Designing a minibinder against a hotdog fold thioesterase

A leucine on a strand, flanked by short helices and glycine-containing loops, was the landmark of this site on an Actinomycetes hotdog fold thioesterase. A 94-residue minibinder was modelled against it. All structures and binding effects here were computed, and none was measured.

Target sequence: MTDTRSDPRPESPWITTDELNANGGELAARMGILFTEVGYDRVVATMPVEGNTQPYGILHGGASVVLAESVGSMMAVLYAGEGRAAVGMTINAIHHRPASSGMVTAVGTVMQAGRTTASIAIVLTDDQGRRVCSCTLLCQLRDAPPVQSGQRAG

Starting binder: SLARLERLLREGSRLAREQLRLAREALSIARRSNGDPADMRRVRELAAEVIALAPEFQATMSKVFGSGSLKPRVRRAVATYRDARLVLVRAARQ

Here is the predicted structure of the unmutated complex.
Amino acid sequence: MTDTRSDPRPESPWITTDELNANGGELAARMGILFTEVGYDRVVATMPVEGNTQPYGILHGGASVVLAESVGSMMAVLYAGEGRAAVGMTINAIHHRPASSGMVTAVGTVMQAGRTTASIAIVLTDDQGRRVCSCTLLCQLRDAPPVQSGQRAG
Amino acid sequence: SLARLERLLREGSRLAREQLRLAREALSIARRSNGDPADMRRVRELAAEVIALAPEFQATMSKVFGSGSLKPRVRRAVATYRDARLVLVRAARQ
Repeated sequence: MTDTRSDPRPESPWITTDELNANGGELAARMGILFTEVGYDRVVATMPVEGNTQPYGILHGGASVVLAESVGSMMAVLYAGEGRAAVGMTINAIHHRPASSGMVTAVGTVMQAGRTTASIAIVLTDDQGRRVCSCTLLCQLRDAPPVQSGQRAG
Repeated sequence: SLARLERLLREGSRLAREQLRLAREALSIARRSNGDPADMRRVRELAAEVIALAPEFQATMSKVFGSGSLKPRVRRAVATYRDARLVLVRAARQ
């Protein structure tokens, strides 16, 4: 829908990068995740490899997935709209290339979004633009977070 | 050249230390405050300053990453950057 170029969205998203980064959770802070773009066309975030490595000194595959889910969940929240929530259902990851230093960048784009679901593609690249990881995230979109059992993705 | 990389690393390290300094100031204010609106506004302002420095840090450091001889110093700069972000989370939790 939104990638069909026929689905009009507001000129700017209802969430800004400043708000998102200032209100980020503890995990994003520990990992050094920084959102640099938040919009209906894409969501972009970065993360350092240093401090997010597996025992042999390359980027932990799970760290890639956390970055991807953070980006994808934010994209799903944008499409859910103000006052609604997005809940992650599945994430799949394909790890293509190790990253041993520098930053990785995740770019999320919607594959399909409707009233109740969103699927998002997320691609991670290294400082040279090489593909490190490719992810797909499926989210359920819902009204108001459930009491006690409800959780907001991302 | 190594000289250029060292200059970039010094600037990245400076940015990380400034972020940490601002985050620690925010935490100090948050700890002594009991919800005072002026204190909370100042904490939010400091948080915004910390976040505003992060893109420059990342852009600067991305030019230094991959230098083997500078790895220990890069590691320390990134650690300081992450510490600043964690301190900021603690300030927000007060």

That leucine, target Leu34, lay against the binder's second helix, while the third helix ran past target Glu26, Arg30 and Glu50. Each variant was compared with the parent, the best design up to that point, and every edit was to the binder.

1. Alanine 48 to aspartate, in helix 2, came with glycine 66 to phenylalanine, in a loop. Ala48 had no consistent contact, and Gly66 grazed target Ser101. In this variant, the predicted interaction was weakened. No reliable pose emerged, so neither the added charge nor the loss of a flexible glycine could be singled out.

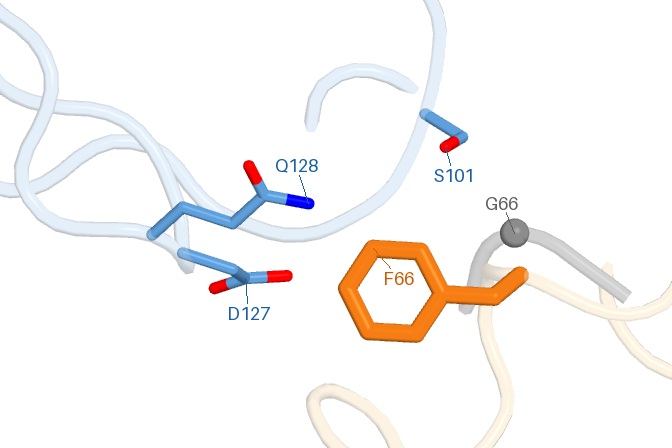
Glycine 66 to phenylalanine, overlaid on the parent's pose near target Ser101 and Asp127, with the old side chain gray, the new one orange and target residues blue. In every panel, a dashed line is a polar contact in that particular model; only those that persist from model to model count as bonds in the text.

2. Serine 62 to aspartate changed a helix 2 residue that brushed target Met103 and Asp127. The edit was expected to weaken the complex. The binder could not be placed with confidence, though repulsion between the new carboxylate and target Asp127 was a plausible cause.

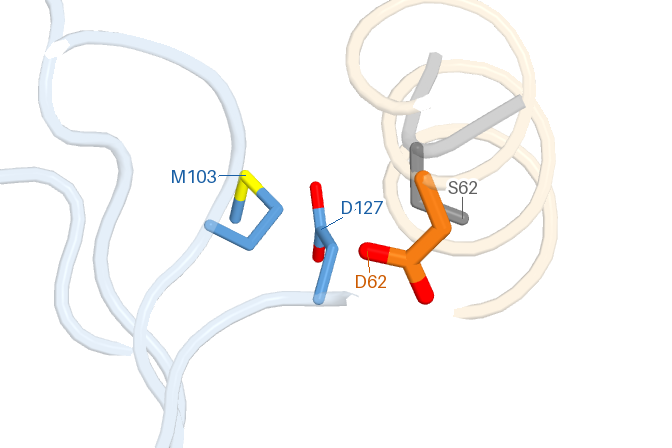
Serine 62 to aspartate, overlaid on the parent's pose beside target Met103 and Asp127.

3. Glycine 66 to tyrosine was paired with arginine 85 to histidine. Gly66 skimmed target Ser101, while Arg85, in helix 3, rested on target Ala29 and hydrogen-bonded to the Ile33 backbone. Swapping these in left a much weaker predicted binder. Its pose was uncertain, but histidine may have been too short to replace arginine's backbone bond.

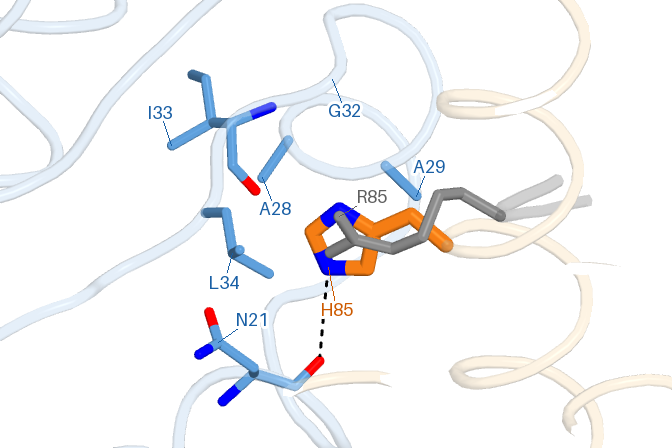
Arginine 85 to histidine, near target Ala29 and Ile33.

4. Valine 78 to glutamate and arginine 93 to tyrosine both fell in helix 3. Val78 sat against target Pro48 and Glu50, and Arg93 formed a salt bridge with target Glu26. With both present, the predicted hold loosened. There was no dependable pose, but an acid facing target Glu50, or the removal of the bridging arginine, could have been responsible.

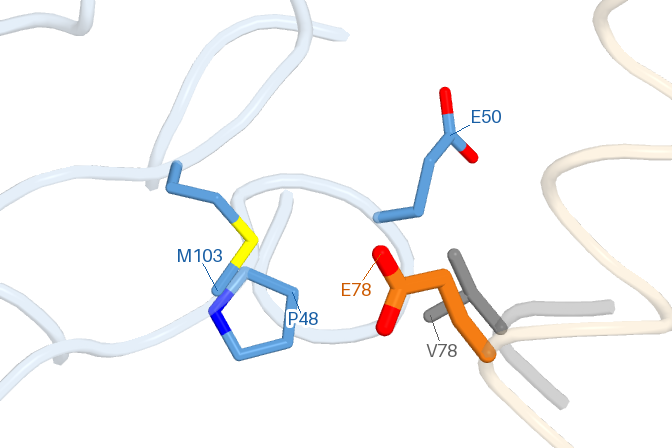
Valine 78 to glutamate, beside target Pro48 and Glu50.

5. Arginine 75 to leucine came with leucine 86 to phenylalanine, also in helix 3. Arg75 made a salt bridge with target Glu50, and Leu86 leaned on target Arg30. The modelled interaction was weakened in this variant. Its placement was unresolved, although leucine could not have kept the charge pairing.

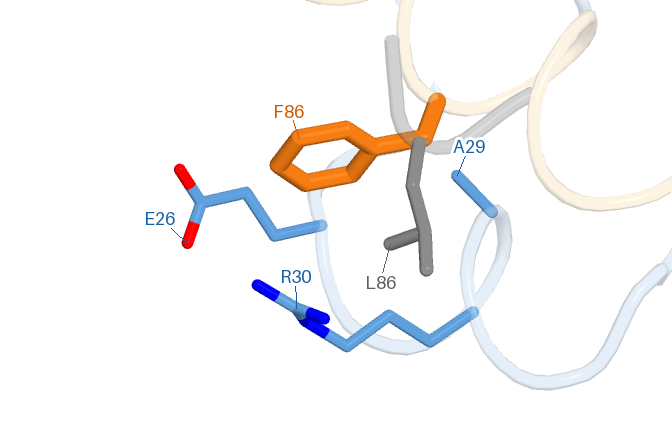
Leucine 86 to phenylalanine, near target Glu26, Ala29 and Arg30.

6. Arginine 90 to glutamine altered a helix 3 residue whose positive charge lay near target Arg30. This was expected to leave the complex essentially unchanged, and the parent was kept. Gln90 made no lasting contact, which suggested that the like-charge pairing had cost little.

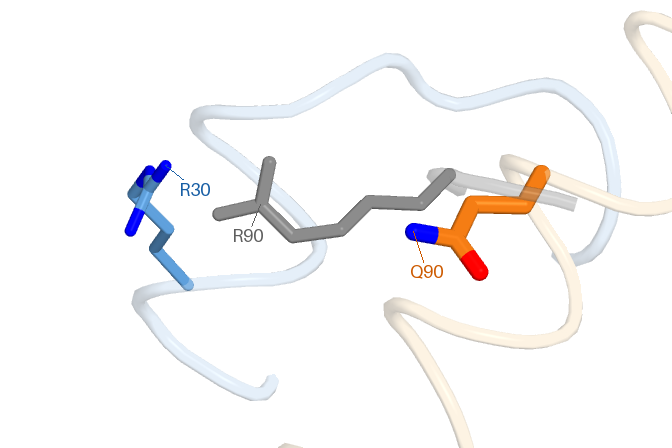
Arginine 90 to glutamine, near target Arg30.

7. Phenylalanine 65 to proline, in the loop, was combined with alanine 92 to methionine, late in helix 3. Phe65 lay on target Gly102 and Met103, while Ala92 had no regular partner. The swaps gave a much stronger predicted binder, which became the parent. Pro65 had no stable contact, but Met92 reached target Ala22. Binder Ser62 gained a hydrogen bond to target Asp127, and binder Arg85 one to the target Asn21 backbone, while binder Val89 left target Glu26. A stiffer loop, the new nonpolar contact or both may have helped.

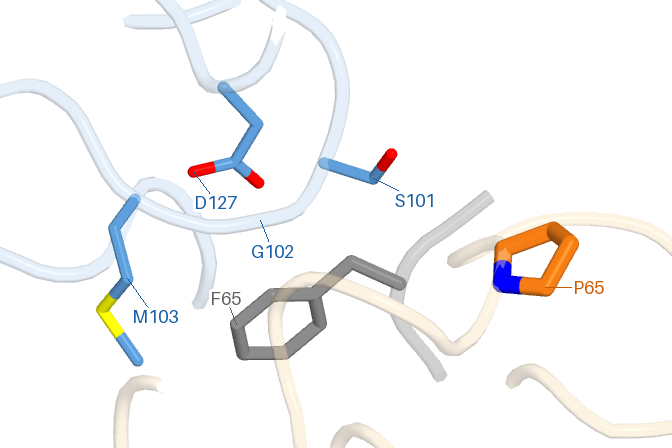
Phenylalanine 65 to proline, near target Gly102 and Met103.

8. Isoleucine 51 to leucine and alanine 54 to leucine changed helix 2 residues touching target Asn21 and Leu34, respectively. With both in place, the predicted hold stayed about the same, and neither was kept. Leu51 additionally reached target Asp18 and Ala22, and Leu54 stayed on target Leu34. Binder Tyr81 bonded to the target Gly32 backbone and binder Arg90 met target Glu26, but binder Pro55 and Ser62 lost their links to target Leu34 and Asp127. Gains and losses apparently cancelled.

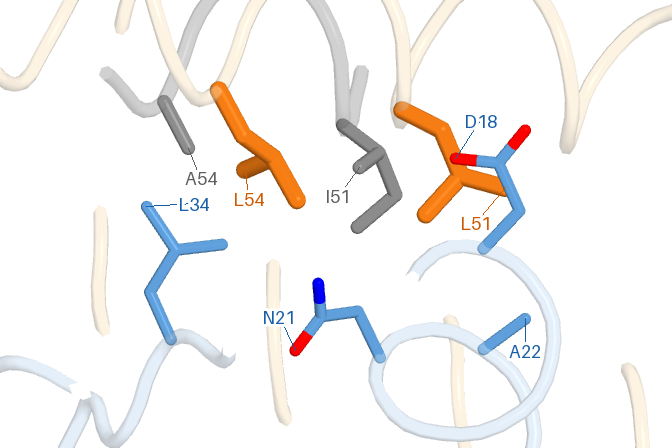
Isoleucine 51 to leucine and alanine 54 to leucine, beside target Asn21 and Leu34.

9. Serine 62 to leucine replaced the side chain now hydrogen-bonded to target Asp127. In this variant, the predicted interaction was greatly weakened. Leu62 pressed against target Met103 and Asp127. The bond had also vanished in variant 8 with no net cost, so crowding a carboxylate with a greasy group was probably the larger problem.

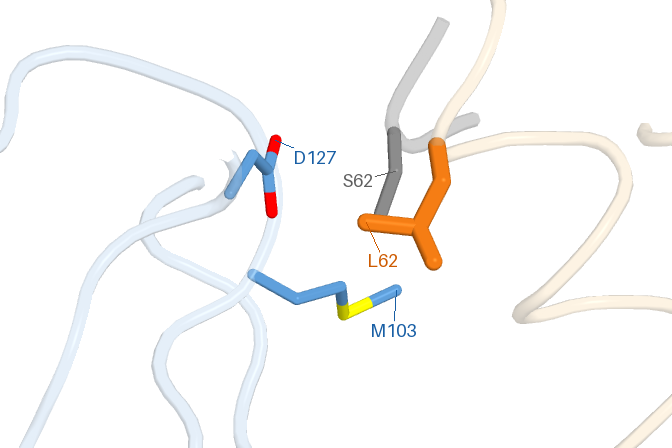
Serine 62 to leucine, beside target Met103 and Asp127.

10. Arginine 82 to methionine changed a helix 3 residue that bonded to the target Arg30 backbone and touched Met31, Pro48 and Gly51. The edit was expected to strengthen the complex, and it was carried forward. Met82 nestled against target Arg30, Met31 and Gly51, and binder Val89 picked up target Gly25. A flexible, uncharged chain probably suited this largely nonpolar spot better than a charge beside target Arg30.

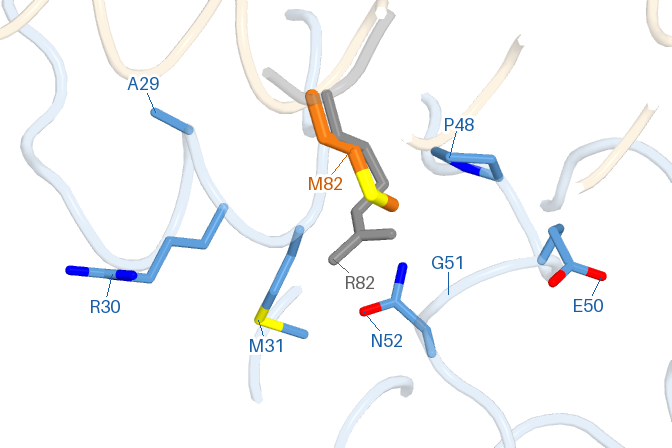
Arginine 82 to methionine, among target Arg30, Met31, Pro48 and Gly51.

11. Proline 55 to methionine came with glutamine 58 to arginine, both in helix 2. Pro55 touched target Leu34, while Gln58 lay on target Leu34 and Met103 and hydrogen-bonded to Thr46 and the Gly32 backbone. Swapping them in made a stronger predicted binder, the next parent. Met55 covered target Leu34 and Thr36, and Arg58 lay across Leu34, Thr46 and Met103 without those bonds. Binder Ser62 lost its bond to target Asp127, and binder Val89 shifted from target Gly25 to Gly24. Broader strand coverage, or removing a proline from the helix, may have outweighed the lost bonds.

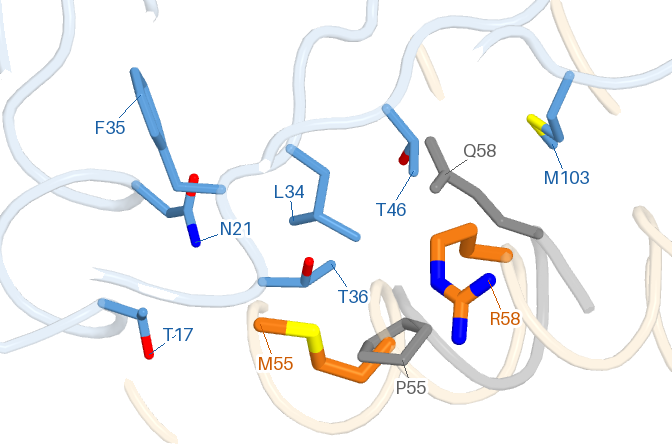
Proline 55 to methionine and glutamine 58 to arginine, over target Leu34, Thr36, Thr46 and Met103.

12. Proline 65 to glutamate was paired with arginine 85 to tryptophan. Pro65 grazed target Ser101, and Arg85 rested on target Ala29 while bonding to the Asn21 and Ile33 backbones. With these edits, the predicted hold loosened sharply. Glu65 sat near the like charge of target Asp127, and Trp85 touched target Asn21, Ala29, Gly32 and Leu34 without either bond. Binder Lys71, Leu88 and Val89 lost target Glu50, Ala22 and Gly24, respectively. Repulsion and the missing backbone bonds were both plausible causes.

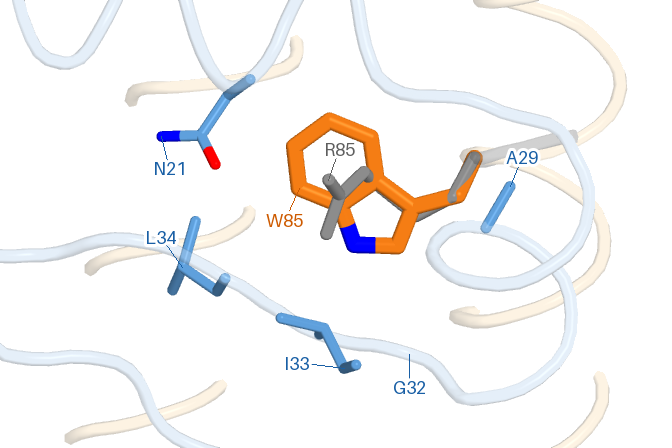
Arginine 85 to tryptophan, near target Asn21, Ala29 and Ile33.

13. Arginine 58 to tyrosine came with methionine 82 to isoleucine. Arg58 spanned target Leu34, Thr46 and Met103, and Met82 met target Arg30, Met31, Gly32 and Gly51. The modelled interaction was much weakened. Tyr58 gained a hydrogen bond to target Thr105 but left Leu34, and Ile82 kept only target Arg30. Binder Lys71, Leu86 and Leu88 also lost contacts. The shorter, branched isoleucine probably lacked methionine's reach, though the tyrosine may have contributed.

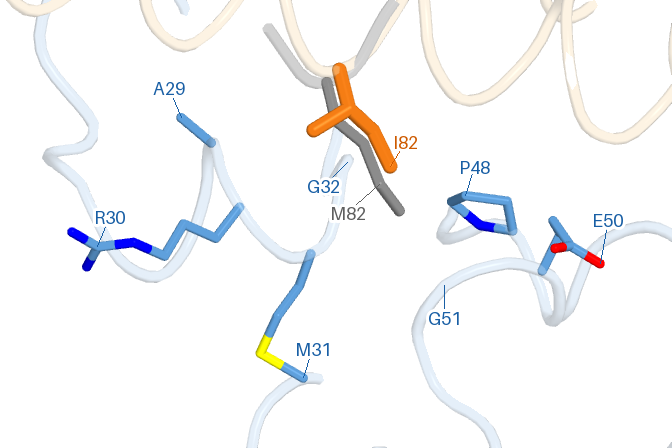
Methionine 82 to isoleucine, near target Arg30, Met31 and Gly51.

14. Tyrosine 81 to valine accompanied methionine 82 to isoleucine. Tyr81 lay on target Gly32 and bonded to its backbone, while Met82 filled the space around target Met31. The pair was expected to weaken the complex severely. Val81 lost touch with the target, Ile82 again met only target Arg30, and binder Arg58, Lys71 and Val78 shed contacts. Shortening both neighbours probably left the middle of helix 3 poorly supported.

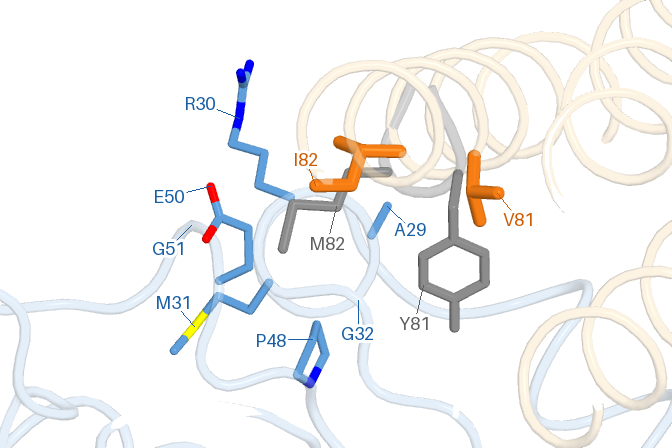
Tyrosine 81 to valine and methionine 82 to isoleucine, near target Arg30, Met31 and Gly32.

15. Valine 78 to arginine was combined with arginine 85 to tryptophan. Val78 sat on target Pro48 and Glu50, and Arg85 bridged the target Asn21 and Ile33 backbones. The swaps left a far weaker predicted binder. No trustworthy pose was found, but the result fitted the earlier variants lacking Arg85, each of which also carried another edit.

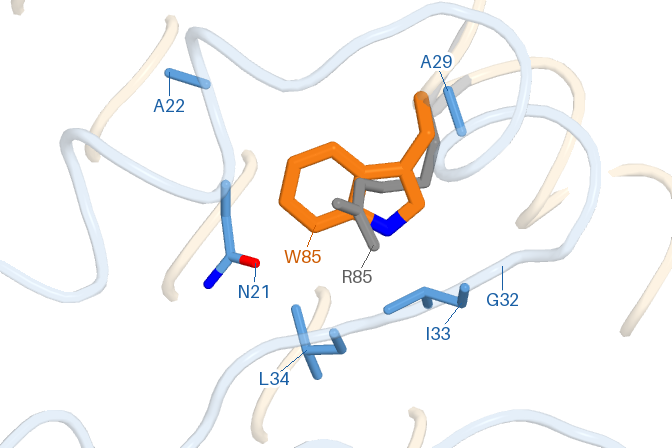
Arginine 85 to tryptophan, overlaid on the parent's pose near target Asn21 and Ile33.

16. Isoleucine 51 to tyrosine came with serine 62 to glycine. Ile51 touched target Asn21, and Ser62 only brushed target Met103 and Asp127. With both present, the predicted hold loosened. Tyr51 added target Asp18 and a bond to the Ala22 backbone, and Gly62 remained marginal. However, binder Met55 and Arg58 left target Leu34, and binder Met82 left target Arg30. The ring may have shifted helix 2, or glycine may have destabilized it.

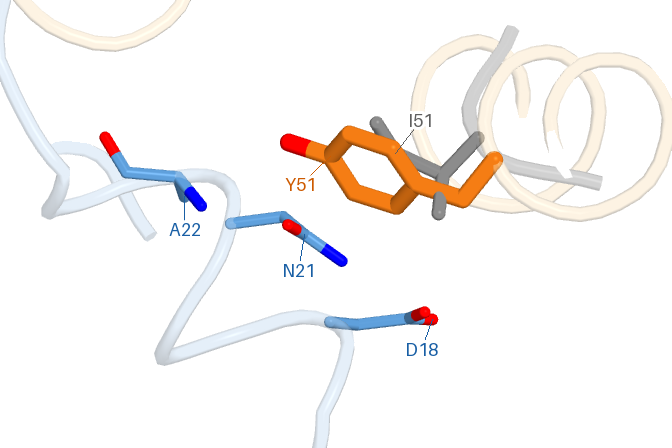
Isoleucine 51 to tyrosine, beside target Asp18, Asn21 and Ala22.

17. Alanine 47 to tryptophan, in helix 2, was paired with leucine 88 to phenylalanine, in helix 3. Ala47 grazed target Ala22, and Leu88 rested on it. In this variant, the predicted interaction was greatly weakened. The pose was unreliable, so overcrowding by the rings around target Ala22 remained a guess.

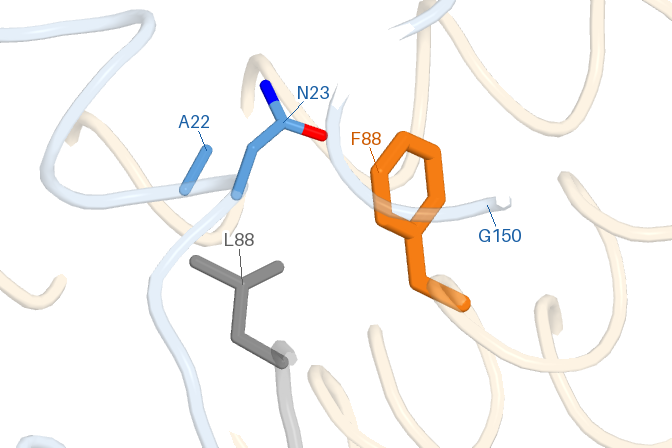
Leucine 88 to phenylalanine, overlaid on the parent's pose near target Ala22 and Asn23.

18. Valine 78 to tyrosine came with valine 89 to asparagine. Val78 touched target Pro48 and Glu50, and Val89 touched target Gly24. These edits were expected to weaken the complex. Tyr78 kept its partners and added target Met103, while Asn89 moved to target Gly25 and Ala29. Binder Lys71, Met82 and Leu86 lost target Glu50, Arg30 and Glu26, respectively, suggesting that helix 3 had been nudged out of place.

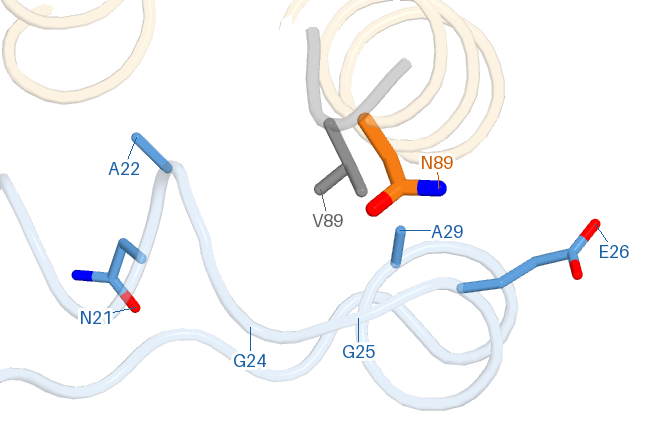
Valine 89 to asparagine, near target Gly24, Gly25 and Ala29.

The best design overall was variant 11, which carried Met55, Arg58, Pro65, Met82 and Met92. It was predicted to bind far better than the start, with a confidently modelled interface.

Final binder: SLARLERLLREGSRLAREQLRLAREALSIARRSNGDPADMRRVRELAAEVIALAMEFRATMSKVPGSGSLKPRVRRAVATYMDARLVLVRAMRQ

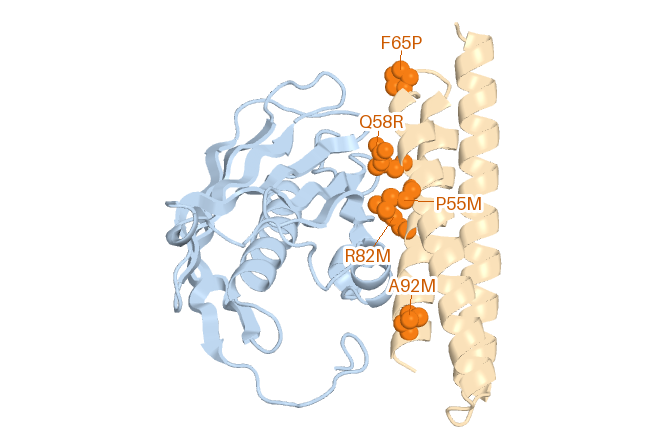
The final complex, with the target pale blue, the binder pale orange and side chains that differ from the start as orange spheres.

The predictions favored long, flexible side chains over the target's nonpolar patches: binder Met55 and Arg58 across target Leu34 and its strand neighbours, Met82 against target Met31, and Met92 beside Leu88 on target Ala22. Of these, only Met82 was tested alone, and Met92 arrived together with Pro65. The predictions also favored keeping binder Arg85 and Tyr81 for bonds to the target backbone, compact Val78 on target Pro48, and Lys71 and Arg75 opposite target Glu50, though that evidence came from paired edits or contacts alone. Binder position 62 did best as serine, while 90 tolerated glutamine and 51 and 54 together tolerated leucine. The things to avoid, by these predictions, were acids facing target Asp127 or Glu50, bulk at binder position 62, short branched side chains at 81 and 82, and new aromatic rings, which appeared only in variants predicted to bind more weakly.